# A nanobody against the worm protein R07B1.6

Our target was R07B1.6, an uncharacterized protein from Caenorhabditis elegans. The site spanned several strands and their neighboring loops, including the end of the chain shown here. All structures and binding changes were computational predictions, not laboratory observations.

Target sequence: MHLFFAHILAVSIVVRITDSCAATSGTTTTTIAPTTCTTCTTDLIGIVTGNDGDMTPTSAITADANGCSVITYTCERTPVVATDVVLITFYSDSQNPTDVGTENGVGTANVVMNCVNGQWVKEGIVINDVECQIIT

Starting nanobody: EVQLVESGGGLVQPGGSLTLSCAASGFTVSSYIMAWYRQAPGKKRELVAAITSRGPKYYMDSVKGRFTISRDNAKNSVYLQMNSLRAEDTAVYYCARDDYDNGGEPSWGQGTLVTVSS

In silico complex, binder last:
Amino acid sequence: MHLFFAHILAVSIVVRITDSCAATSGTTTTTIAPTTCTTCTTDLIGIVTGNDGDMTPTSAITADANGCSVITYTCERTPVVATDVVLITFYSDSQNPTDVGTENGVGTANVVMNCVNGQWVKEGIVINDVECQIIT
Amino acid sequence: EVQLVESGGGLVQPGGSLTLSCAASGFTVSSYIMAWYRQAPGKKRELVAAITSRGPKYYMDSVKGRFTISRDNAKNSVYLQMNSLRAEDTAVYYCARDDYDNGGEPSWGQGTLVTVSS
């Protein structure tokens, strides 16, 4: 077999050497482990205001079954008005607004996002802004 | 004075298409939530579709995939494209400017009748 294949097997050894460099702390945890899915905060999401029907949503951060952060934005009047048609819009960038999507409901609407690598994500897209509106 | 003038209603067979138009004056449509409501005889007026100032749209479940709301800012106009019409779509359709932030009733047009019948 060529010397070239021995170098490919050394790539596997290079991966082990990387582990050996981390072995100075034999329990080295990669930075992409649970800590990168627990670091997201509410200040990562801008609230769009000033447009017709805009109101401020509420938010809550909880943990999923794996211990990763989940944020739920809730759009509703207080107390809930059962006849409201409510729209919540989530954006990648509200300054260049192509909306990523909307959720709607009667009386209330919700959007749920997951913390992934320190960013709030919905359907594989990083979300940076939300807008809550009463339509009626 | 705010005015909304609907047009484009008529008689159409099931499965047909119709485009409703709403010409607005006295305000800029792009600054408000603009909506289409409908009212069938003996029924409450119901929200059909809305378009927000930034462009996001709402549709009631029974019209999703069949109806499209749009806005032409240069003509200060709002449209409702209605496809695959059904008998239950028969109603008077109203263009509205929603004024929730101003605490008032919507501003309404006069309505345009859509009849879906063989």

Numbering is sequential along each chain, with no antibody scheme applied. At the outset, the binder's CDR2 loop lay across the target's strands, CDR1 and CDR3 met the loop around target Asp52, and framework Leu47 rested on target Val85 and Ile135. This design was our initial lead.

## CDR3 and the strand face

The first trial changed binder Asp98 to Tyr. Benchmarked against the current lead, the variant probably ranked lower for predicted binding. The aspartate had only grazed target Asp52, Ile135 and Thr136. The tyrosine settled against Thr136, while binder Tyr100 shifted its contacts and Leu47 lost target Val85. Perhaps the ring offered too little to offset that rearrangement.

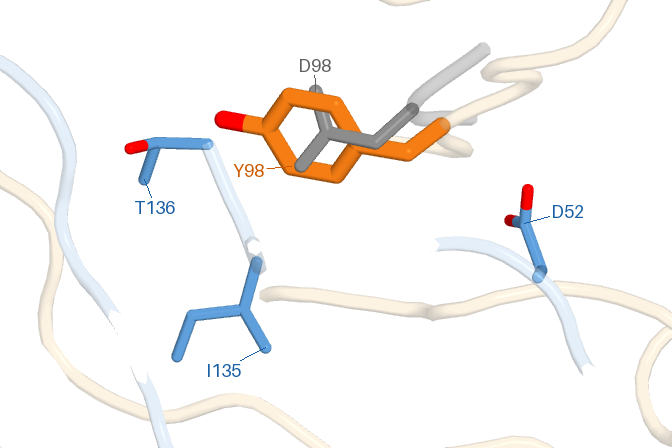
Binder Asp98 to Tyr, with the old side chain gray, the new one orange, and target Asp52, Ile135 and Thr136 blue. In every panel, a dashed line is a polar contact in that particular model; the description keeps to bonds found in a majority of the models.

Next came binder Tyr58 to Asn with Asp98 to Trp. Taken together, they appeared to strongly disfavor binding in the model. Tyr58 had rested on target Val85 and Asn104, but the variant could not be placed reliably. Either losing that ring or crowding CDR3 could have been responsible.

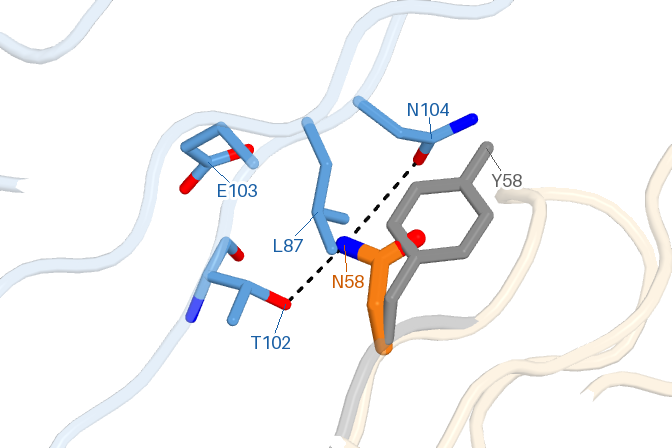
Binder Tyr58 to Asn, with the old binder overlaid on the new pose, near target Leu87, Thr102 and Asn104.

Binder Arg54 to Ser appeared inconsequential for predicted binding. The arginine had touched target Val48, Asn51 and Pro97, hydrogen-bonded to Tyr91 and the Ser94 backbone, and formed a salt bridge with Glu131. Serine offered just a hydrogen bond to Glu131. New packing elsewhere, including binder Tyr58 against target Leu87, may have compensated. Arg54 stayed.

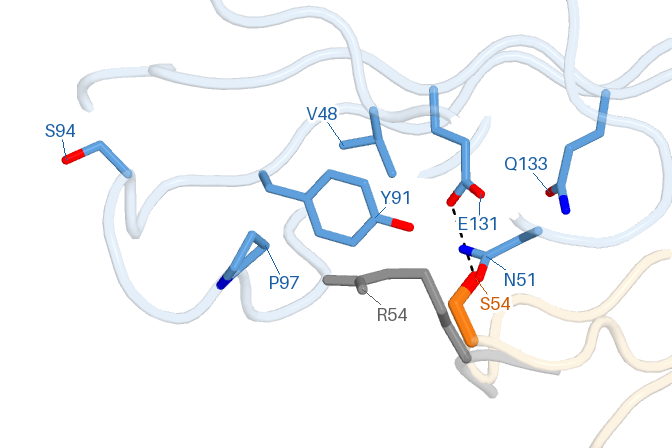
Binder Arg54 to Ser among target Val48, Asn51, Tyr91, Ser94, Pro97 and Glu131.

## Around the target's Asp52 loop

With binder Ile33 to Phe, in CDR1, the nanobody was predicted to bind far less tightly. Isoleucine had nestled against target Asp52 and Ile135, with a backbone hydrogen bond to Asp52. No dependable pose emerged for the variant, though a rigid ring may simply have been too large for that space.

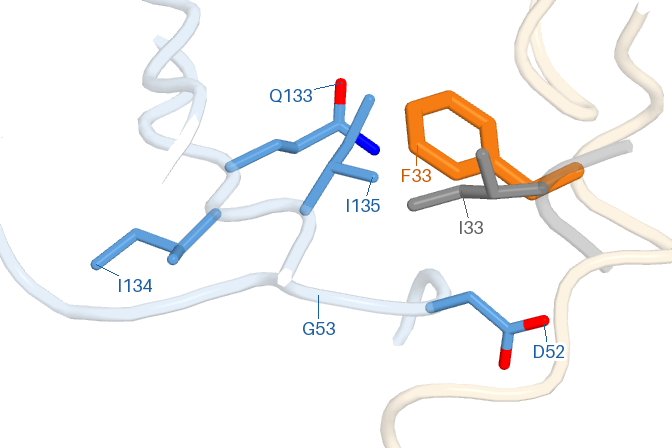
Binder Ile33 to Phe beside target Asp52, Gly53 and Ile135.

Next door, binder Tyr32 to His gave an estimated affinity close to that of the current lead. Both side chains only brushed target Asp52, suggesting a peripheral position. Some contacts shifted elsewhere, and the substitution was not kept.

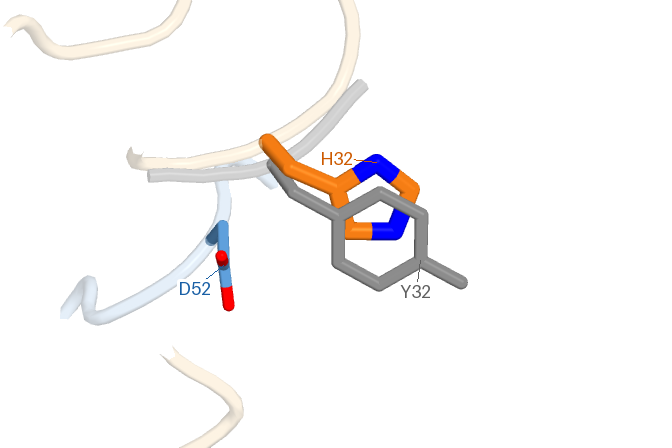
Binder Tyr32 to His near target Asp52.

The following trial paired binder Thr52 to Leu with Asp101 to Gly. Against the current lead, it ranked far lower for predicted binding. The threonine had leaned on target Gln133, and the aspartate had hydrogen-bonded to the backbone of target Gly53. The new pose was uncertain, so we could not tell whether leucine's bulk, glycine's flexibility or both were at fault.

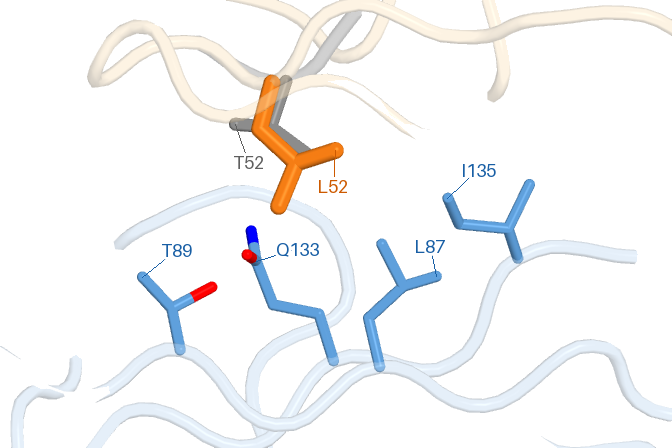
Binder Thr52 to Leu near target Leu87, Thr89, Gln133 and Ile135.

Taken as a pair, binder Tyr100 to Asp and Asp101 to Met appeared binding-neutral in the model. Position 100 gave up its packing against target Gly53, Arg77 and Ile134 and brought a negative charge near target Asp52. Methionine removed a similar repulsion at 101, along with the bond to Gly53, and found no lasting partner. In effect, the unfavorable charge moved along the loop. The current lead stood.

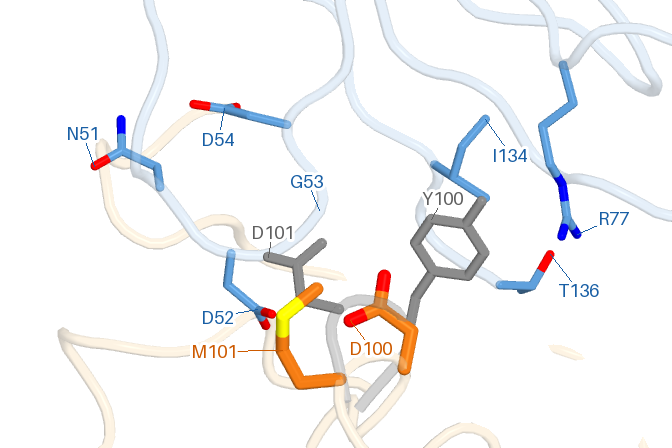
Binder Tyr100 to Asp and Asp101 to Met near target Asp52, Gly53, Arg77 and Ile134.

Binder Ile33 to Tyr appeared severely detrimental to predicted binding. As with phenylalanine, the fit against target Asp52 and Ile135 gave way to an unreliable pose. Both results suggested that this spot lacked room for an aromatic ring.

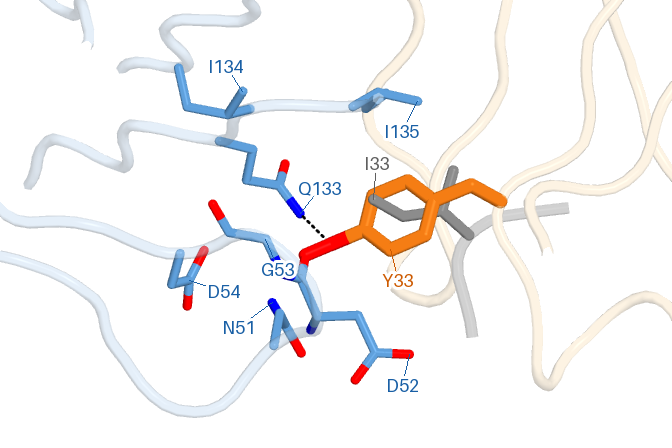
Binder Ile33 to Tyr beside target Asp52, Gly53, Gln133 and Ile135.

## Target Thr89 and the end of the chain

With binder Pro56 to Ser and Tyr100 to Val, the nanobody was predicted to bind more tightly. Proline had touched target Thr89 and Asp99, whereas serine both touched Thr89 and hydrogen-bonded to it. Valine traded the tyrosine's contacts for target Thr136. A small hydroxyl side chain plausibly suited the threonine on the strand, but neither substitution was tested alone. Both entered the current lead.

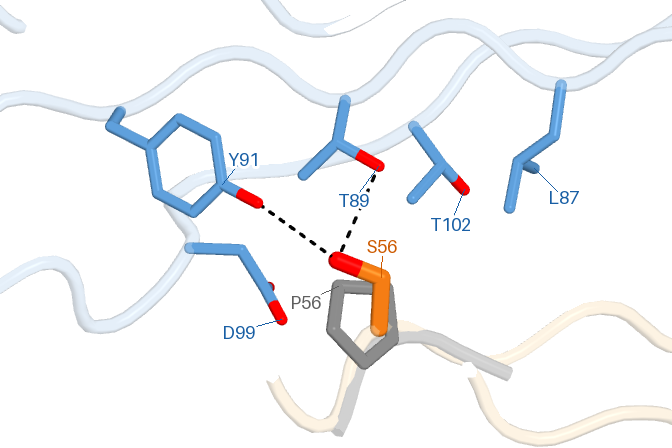
Binder Pro56 to Ser near target Thr89, Tyr91, Asp99 and Thr102.

For binder Val100 to His, affinity was estimated to be higher than that of the current lead. Where valine had reached only target Thr136, histidine also lay against Gly53, Ile134 and Ile135. It hydrogen-bonded to the backbones of Ile134 and Thr136 and made a backbone hydrogen bond to target Asp52. A ring able both to pack and to bond seemed to suit this exposed main chain, even though binder Arg54 lost its salt bridge to target Glu131. His100 was carried forward.

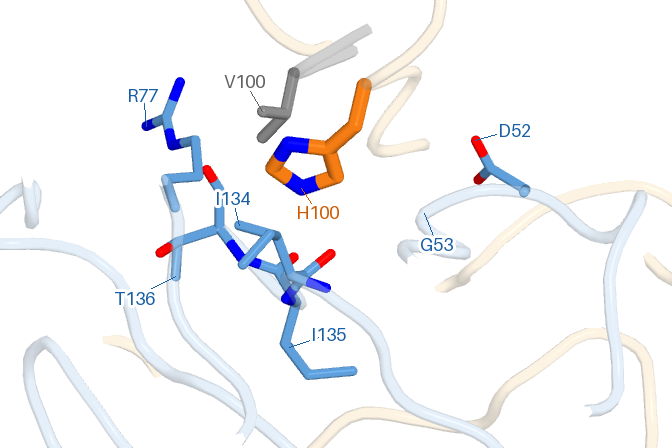
Binder Val100 to His among target Asp52, Gly53, Ile134, Ile135 and Thr136.

Then came binder Ser53 to Lys with His100 to Tyr. Compared with the current lead, this variant ranked far lower for predicted binding. Lysine hydrogen-bonded to target Asn51, which serine had scarcely reached. Tyrosine bonded to target Arg77 but lacked histidine's bonds to the chain end. Meanwhile, binder Ile33 lost its hold on target Asp52, and binder Thr52 left target Gln133. Those losses may explain the drop, though we could not assign it to either substitution.

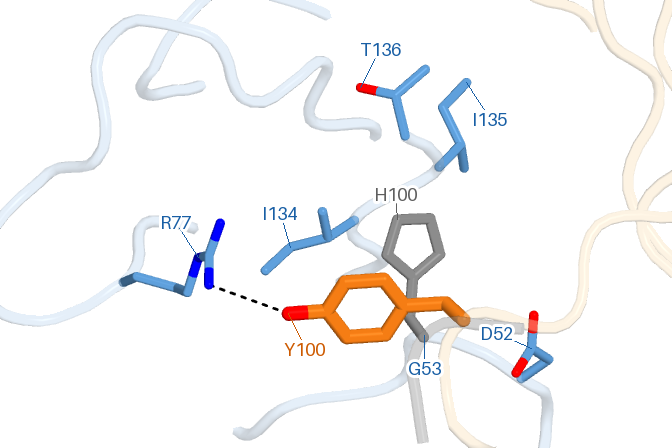
Binder His100 to Tyr near target Asp52, Gly53, Arg77 and Ile134.

## CDR1's edge and the CDR3 contacts

Taken on its own, binder Ser31 to Thr appeared neutral for predicted binding. Either residue merely skimmed target Asp52, so the extra methyl group presumably had little to engage. Some CDR3 contacts rearranged, and Ser31 stayed.

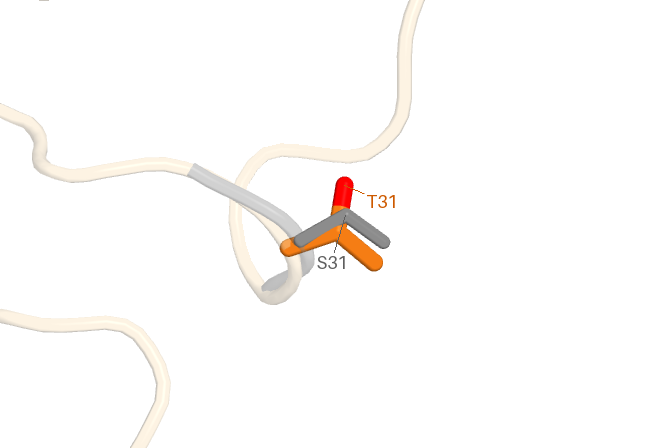
Binder Ser31 to Thr, with no target residue close enough to be drawn.

Binder His100 to Trp appeared to make little difference to modelled binding. Tryptophan preserved the packing against target Gly53, Ile134 and Thr136 and the bonds to Asp52 and the Ile134 backbone, although the Ile135 contact and Thr136 bond disappeared. Like histidine, it carries a ring NH, which may be why it could stand in. The current lead retained histidine.

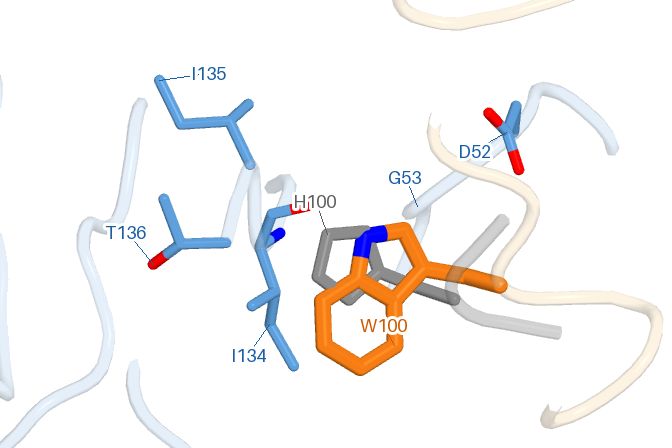
Binder His100 to Trp beside target Asp52, Gly53, Ile134 and Thr136.

With binder Asp98 to Arg, the nanobody was predicted to bind more tightly. Aspartate had hardly engaged target Asp52 or Ile135. Arginine formed a salt bridge with Asp52, lay against Ile135, and hydrogen-bonded to the backbones of Ile134 and Thr136. Binder His100 also gained packing against target Asp52. The long, positive side chain apparently linked the acidic loop to the chain end, as tyrosine had not. Arg98 joined the current lead.

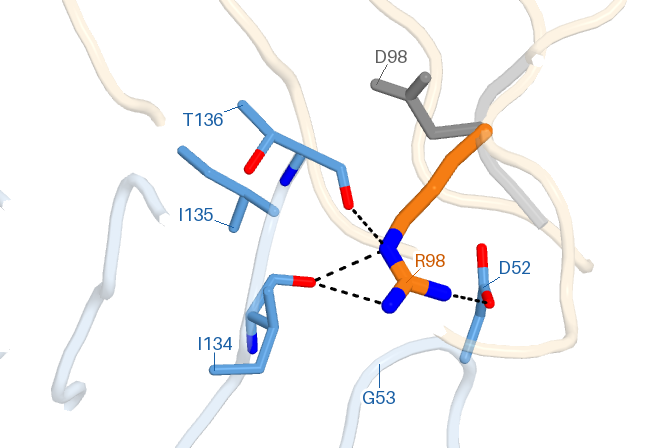
Binder Asp98 to Arg among target Asp52, Ile134, Ile135 and Thr136.

## CDR2 beside target Tyr91

For binder Arg54 to Ile, estimated affinity was lower than that of the current lead. Isoleucine touched target Tyr91 and Pro97 but gave up Val48, Asn51 and the bond to the Ser94 backbone. Farther away, binder Arg98 lost its salt bridge and its contacts with target Ile134 and Ile135. Since serine had been tolerated at 54 in the starting design, arginine itself may not have been essential. The branched replacement may instead have shifted the binder enough to disturb CDR3.

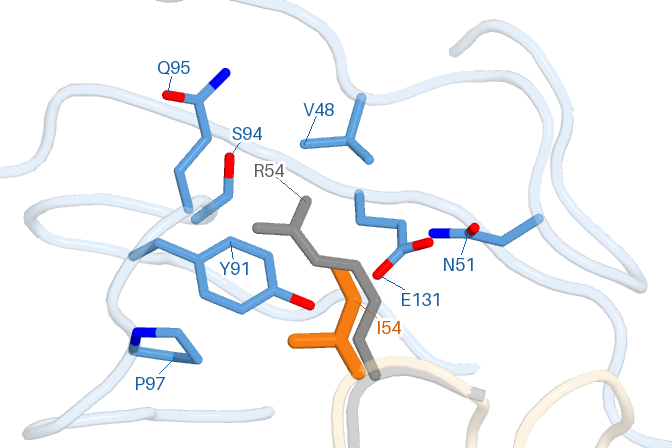
Binder Arg54 to Ile near target Val48, Asn51, Tyr91, Ser94 and Pro97.

## The whole interface

The best design carried Pro56 to Ser, Asp98 to Arg and Tyr100 to His, the last by way of valine. It ranked far above the start for predicted binding, and its interface was modelled with confidence.

Final sequence: EVQLVESGGGLVQPGGSLTLSCAASGFTVSSYIMAWYRQAPGKKRELVAAITSRGSKYYMDSVKGRFTISRDNAKNSVYLQMNSLRAEDTAVYYCARRDHDNGGEPSWGQGTLVTVSS

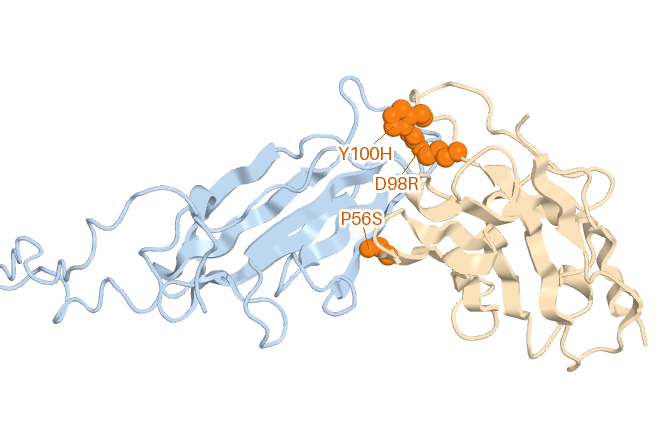
The final complex, with the target pale blue, the binder pale orange, and the substituted Ser56, Arg98 and His100 side chains as orange spheres.

So what did this target want? The predictions favored a binder that engaged both its Asp52 loop and its chain end. That meant a long, positive side chain at binder position 98 and a hydrogen-bonding ring at 100, where histidine ended up against target Asp52 and tryptophan had earlier done about as well. Compact, hydrophobic Ile33 sat between target Asp52 and Ile135.

Across the strands, the favored design kept binder Leu47, Thr52 and Tyr58 for packing, with a small hydroxyl side chain at 56, although none of these was tested in isolation. Binder positions 31 and 32 tolerated the changes tried, and 54 accepted serine despite arginine's extensive contacts. The predictions argued against aromatic rings at 33, probably also at 98, and against isoleucine at 54. They also suggested avoiding any change that loosened the hold of binder Ile33 or Arg98 on target Asp52.